Substitutions in a nanobody designed against a Ruminococcus amidoligase family protein

The target is an amidoligase family protein from Ruminococcus, possibly a single domain of it.

Target sequence: MSSNFDGIKTRKYGIEIEMTGLTRSQAAKAMANVLDGRVEHEGGSYDKYVVTDAKNRKWAVVYDGSINCYNSNGDRASKSYSVEMNSPVLEYEDIPLLQEVVRALRRAGGVTGPRYCAG

Starting nanobody (VHH), numbered sequentially like the target: QVQLQESGGGLVQAGGSLRLSCAASGSTISNSEAGWYRQAPGKQRELVAHSLPNGDTDYADSVKGRFTISRDNAKNTVYLQMNSLKPEDTAVYYCNAFLQTSTGRFEEYWGQGTQVTVSS

All structures and outcomes below are computed predictions, and none has been checked by experiment.

The first mutant combines D56G in CDR2 with R105P in CDR3 and is predicted to diminish binding relative to the starting design, which serves as the reference. There, D56 hydrogen-bonds to target S80, while R105 lies against target N33 and hydrogen-bonds to its backbone. Glycine and proline lack these polar side chains, and the mutant cannot be placed reliably on the target. Either substitution could be responsible.

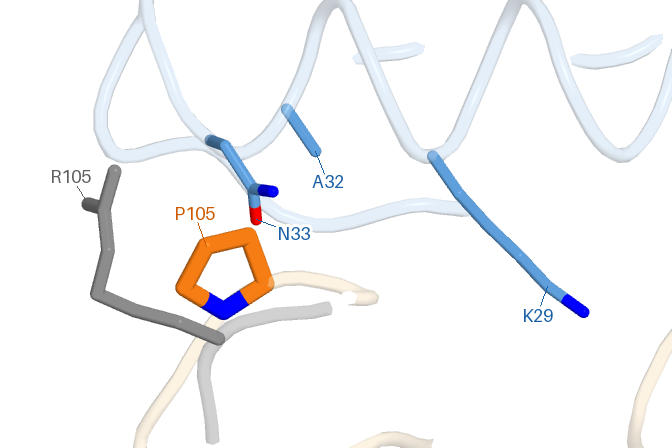
R105P overlaid on the reference pose near target K29, A32 and N33, with the old side chain in gray, the new one in orange and target residues in blue. Only one of the repeated predictions is pictured each time, with dashes for its possible hydrogen bonds; some don't hold up in repeat predictions, and the text doesn't count them.

E33D, in CDR1, is predicted to boost binding greatly. The original glutamate hydrogen-bonds to target S25, rests against Q26 and forms a salt bridge with K29, all helical residues. Aspartate keeps these interactions and adds a hydrogen bond to T23 in the target's adjoining loop. Being one methylene shorter, it probably holds the carboxylate where both the serine and threonine hydroxyls can reach it. This mutant becomes the reference.

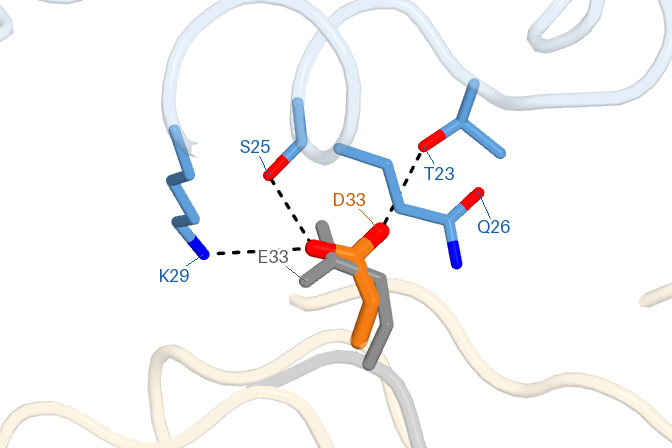
E33D with target T23, S25, Q26 and K29.

With R105Y, predicted binding is sharply diminished. Tyrosine still lies against target N33 and finds a hydrogen bond to target D36, but it gives up the arginine's bond to the N33 backbone. Elsewhere, binder D61 loses contact with target D75. The new bond seems a poor exchange for that of a long, flexible donor reaching the main chain, and the reference is retained.

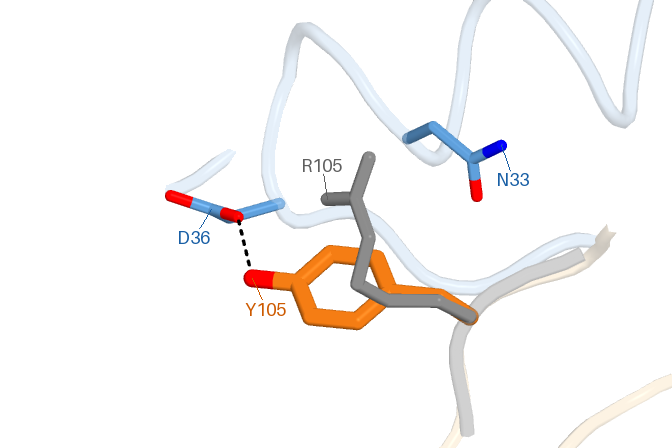
R105Y with target N33 and D36.

The neighboring CDR3 substitution F106M is predicted to diminish binding substantially. In the reference, the phenylalanine sits against target K29 while its backbone hydrogen-bonds to target N33. The methionine mutant yields no dependable complex. Methionine is also hydrophobic, so the difference may lie in shape: a flat, rigid ring can cover a lysine side chain in a way that a flexible chain does not.

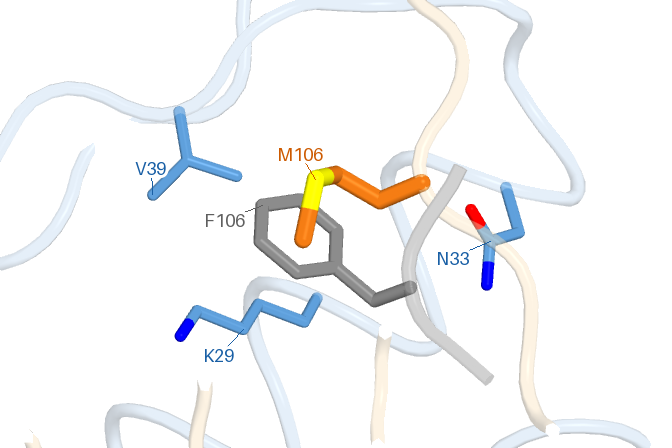
F106M with target K29, N33 and V39.

H50W, in CDR2, is also predicted to diminish binding greatly. Histidine hydrogen-bonds to Y81 in a target loop, whereas the tryptophan mutant has no well-defined binding position. Indole can donate a hydrogen bond too, but it is larger than imidazole and lacks its acceptor nitrogen, so it may crowd the site or miss the required geometry.

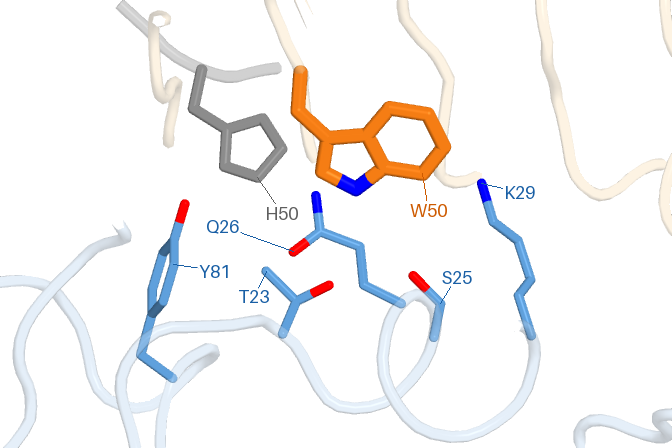
H50W with target T23, S25, Q26, K29 and Y81.

Together, D33L and D56A are predicted to diminish binding severely. They remove the carboxylate that engages target T23, S25, Q26 and K29, along with the one that hydrogen-bonds to target S80. Neither leucine nor alanine can make side-chain hydrogen bonds, and the modelled complex becomes unreliable. Lost polar pairing is a likely cause, although the share of each position is unknown.

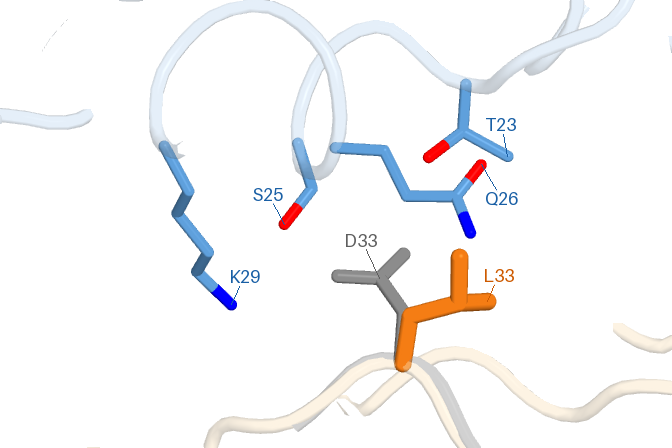
D33L overlaid on the reference pose, with target T23, S25, Q26 and K29.

F106Y leaves predicted binding essentially unchanged. Tyrosine preserves the contact with target K29 and the backbone hydrogen bond to target N33, and it also meets V39 on a target strand. Set beside the methionine result, this suggests that the aromatic ring is the useful feature and that an added hydroxyl is merely tolerated. The reference keeps phenylalanine.

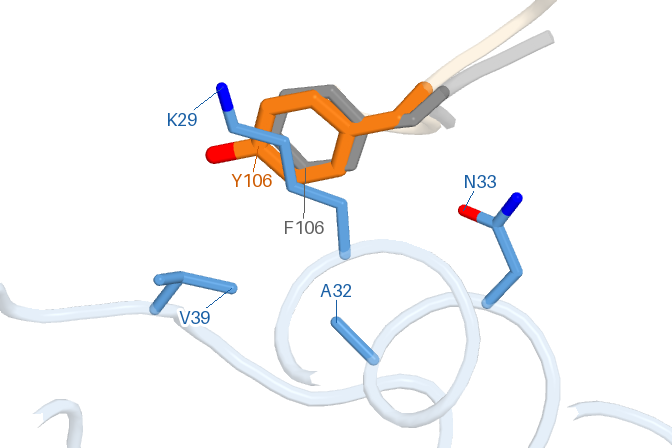
F106Y with target K29, A32, N33 and V39.

The pairing of N31D in CDR1 with E108D in CDR3 is predicted to boost binding. Binder residue 31 hydrogen-bonds to target K29 through its backbone both before and after, and residue 108 has no persistent contact with the target in either form. Elsewhere, binder F98 comes to rest against target Q26, and binder D61 loses contact with target D75. Extra negative charge near K29 or a small adjustment of the loops might help, but the direct contacts do not explain the gain, and neither substitution can be credited alone. Both are carried into the new reference.

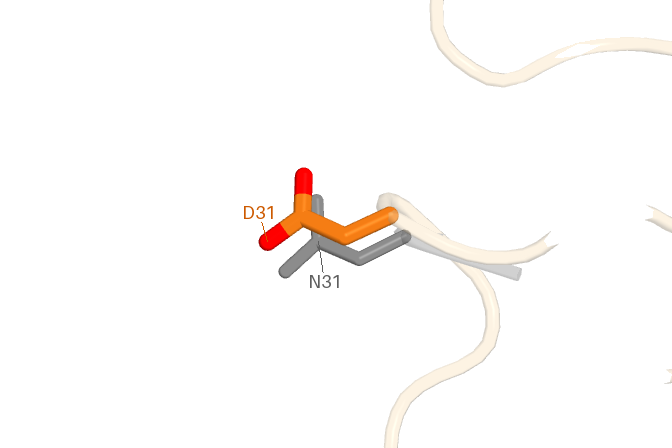
N31D, with no target residue near enough to be shown.

Combining D31L with the CDR2 substitution D58L is predicted to diminish binding heavily. In the reference, D31 makes the backbone bond to target K29, and D58 hydrogen-bonds to target N71 and lies against Y81. The mutant exchanges both acids for branched hydrocarbon side chains and gives no trustworthy placement, so the loss cannot be traced to one site.

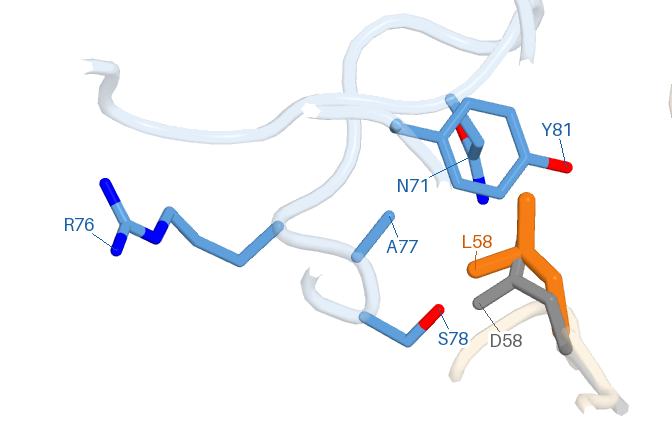
D58L overlaid on the reference pose, with target N71, R76, A77, S78 and Y81.

For D58F, the prediction is greatly diminished binding. Phenylalanine loses the hydrogen bond to target N71 and spreads over target S78, S80 and Y81, while binder F106 gains a contact with target A32. Touching more of the target is therefore not enough. A bulky, nonpolar ring may be a poor match for this loop, with its many hydroxyl groups.

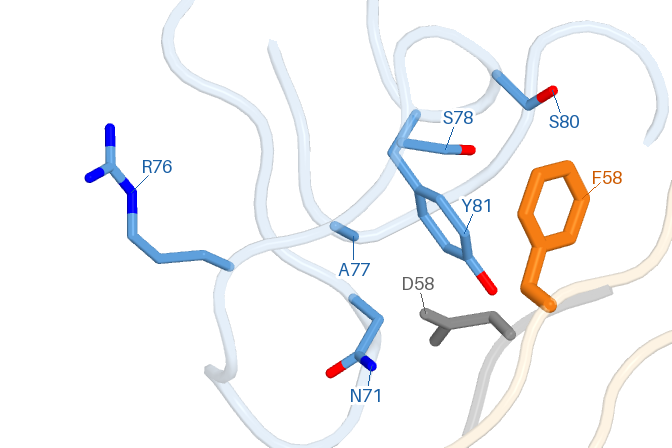
D58F with target N71, R76, A77, S78, S80 and Y81.

D31I on its own is predicted to diminish binding markedly, and the nanobody no longer settles into a credible position. The reference contact with target K29 uses the backbone, which isoleucine also has, so contacts alone do not account for the result. Since both asparagine and aspartate support a modelled complex, a small polar residue may be needed to maintain the shape of CDR1.

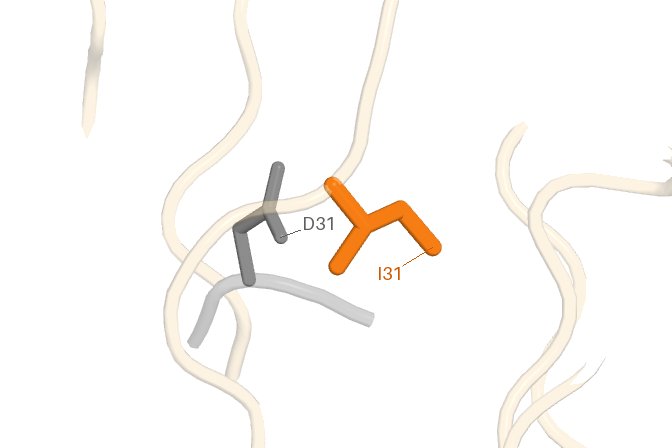
D31I, with no target residue within drawing range.

The double mutant carrying D33N and R105S is predicted to diminish binding greatly. In the current reference, D33 hydrogen-bonds to target T23 and S25 and rests against Q26, though its salt bridge with K29 is no longer evident. Asparagine keeps its size but removes its charge, and serine is probably too short to replace the arginine's bond to the backbone of target N33. No reliable complex emerges. Because the substitutions come together, this does not establish that the charge at binder position 33 is essential.

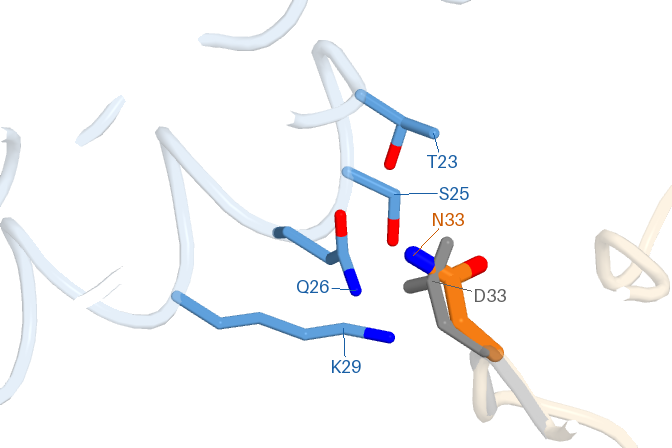
D33N overlaid on the reference pose, with target T23, S25, Q26 and K29.

Predicted binding stays about level with D58P. Proline maintains the contact with target Y81 but cannot make the aspartate's hydrogen bond to target N71, which thus appears dispensable. The penalty for phenylalanine is then more plausibly a matter of bulk than of that missing bond, since compact residues of quite different chemistry both fit. The reference keeps aspartate.

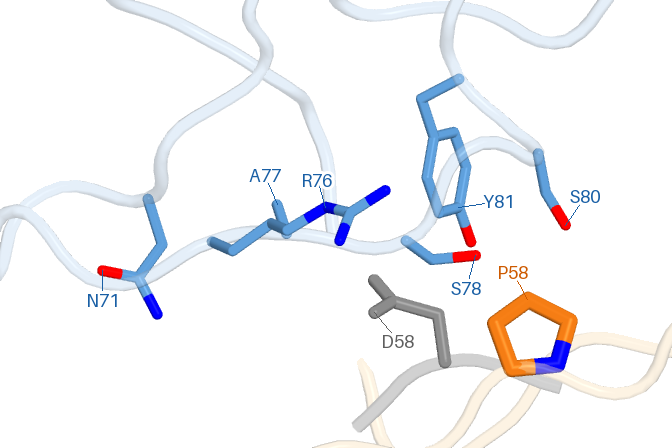
D58P with target N71, R76, A77, S78, S80 and Y81.

Reverting to glutamate with D33E is predicted to diminish binding. The longer side chain hydrogen-bonds to target S25, lies along S25, Q26 and K29 and forms the salt bridge with K29, but it lacks the hydrogen bond to T23. Aspartate is thus preferred in both backgrounds examined, which suggests that placing the carboxylate by T23 and S25 matters more than pairing it with the lysine.

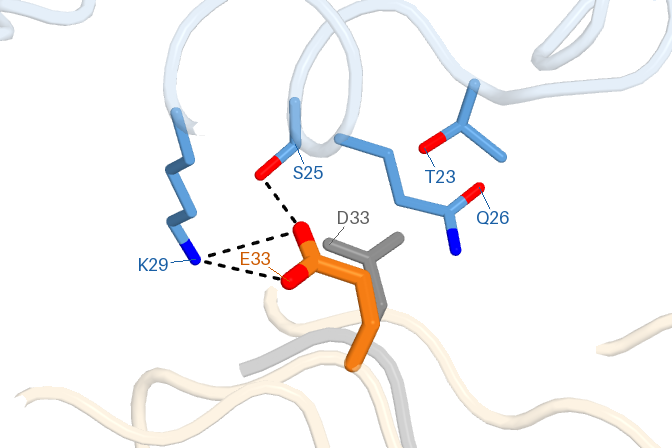
D33E with target T23, S25, Q26 and K29.

N54Q, in CDR2, is predicted to diminish binding by a wide margin. Asparagine only grazes target D47, whereas glutamine leans on target H41, and the surrounding contacts rearrange. Binder L47 meets target Y81, binder H50 meets target T23, and binder D58 hydrogen-bonds to target S78. At the same time, binder P53, D56 and D58 lose their respective interactions with target S25, S80 and Y81. The extra methylene may displace CDR2 into a less favorable fit.

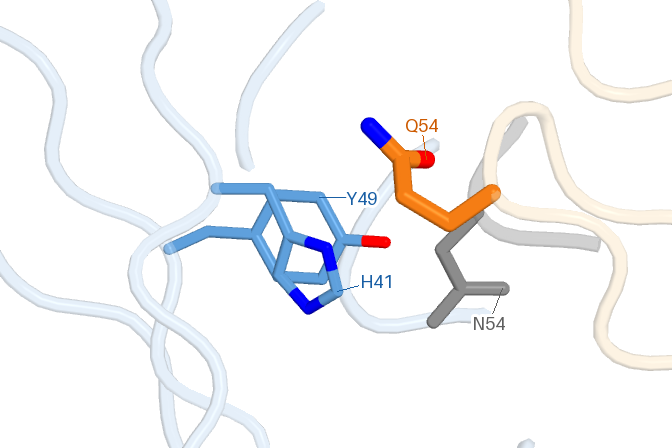
N54Q with target H41 and Y49, the reference binder overlaid on the new pose.

Binding is predicted to diminish steeply with D33Y. The aspartate's hydrogen bonds to target T23 and S25 and its contact with Q26 give way to a complex that cannot be modelled with confidence. Tyrosine has a hydroxyl, but carries it at the end of a large, uncharged ring. Like the other variants at this position, it points to a site suited to a short acidic side chain.

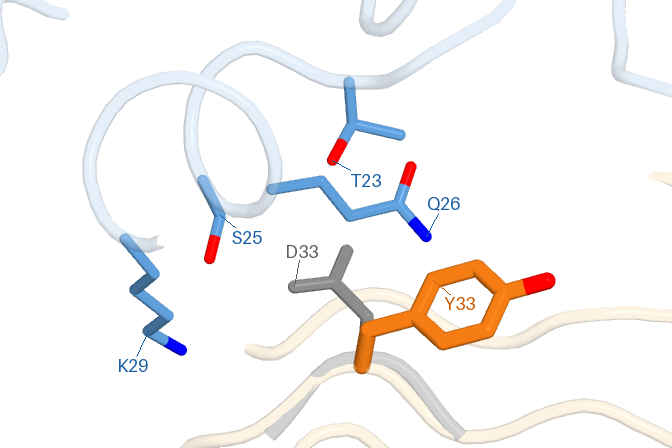
D33Y overlaid on the reference pose, with target T23, S25, Q26 and K29.

The CDR1 substitution S32R is predicted to diminish binding. Serine makes only marginal contact with target K29, while arginine finds no lasting partner and the nanobody adopts a different orientation. A long, positively charged side chain may be unwelcome near the lysine, or may disturb the loop between binder D31 and D33, but the contacts do not settle the cause.

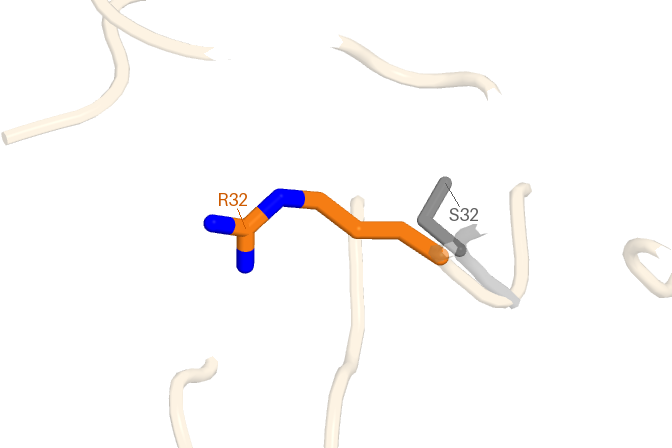
S32R, with the reference binder overlaid on the new pose and no target residue near enough to be shown.

F106L is predicted to diminish binding greatly. Phenylalanine in the reference covers target K29 and V39 and makes its backbone bond to target N33, whereas the leucine mutant gives no convincing arrangement. Leucine and methionine both fall short where tyrosine is tolerated, supporting the inference that this surface calls for an aromatic ring.

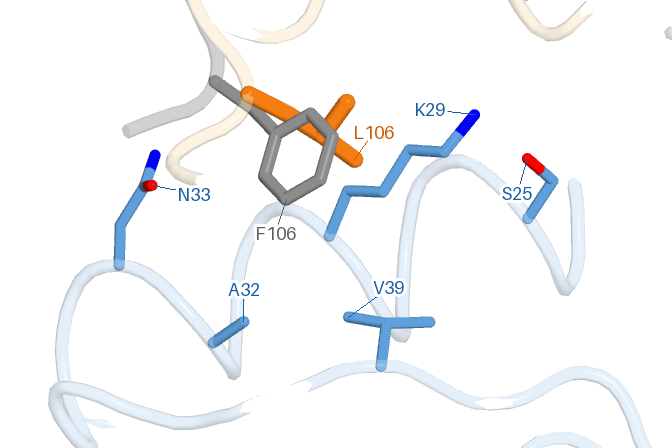
F106L overlaid on the reference pose, with target S25, K29, A32, N33 and V39.

The best design overall carries N31D, E33D and E108D. It is predicted to bind far better than the starting nanobody, with moderate confidence in the modelled interface.

Final sequence: QVQLQESGGGLVQAGGSLRLSCAASGSTISDSDAGWYRQAPGKQRELVAHSLPNGDTDYADSVKGRFTISRDNAKNTVYLQMNSLKPEDTAVYYCNAFLQTSTGRFEDYWGQGTQVTVSS

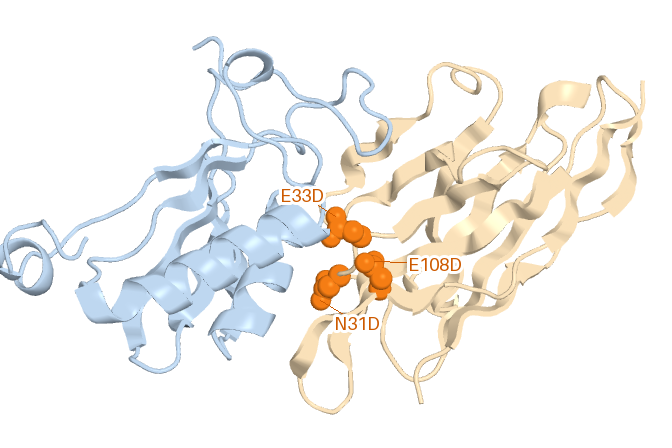
The whole final complex, with the target in pale blue, the binder in pale orange and side chains that differ from the start as orange spheres.

Around the target helix containing S25, Q26, K29 and N33, the predictions favor a short acid at binder position 33 to engage T23 and S25, and an aromatic ring at 106 to cover K29 and V39. They prefer arginine to tyrosine at 105, where it reaches the backbone of target N33, and small polar residues at 31 and 32. Binder L52, P53 and F98 also line this region, although their alternatives are untested.

At the target loops containing N71, S80 and Y81, the predictions favor histidine at binder position 50 and a compact residue, aspartate or proline, at 58, with asparagine retained at nearby 54. Binder D56 bonds to target S80 and framework L47 meets target N71 and N73, but their individual contributions are unresolved. The predictions argue against larger side chains at 32, 33, 50, 54 and 58, a branched hydrophobic residue at 31, and a nonaromatic one at 106. Overall, they favor precisely placed polar groups and a well-fitted aromatic ring over added bulk.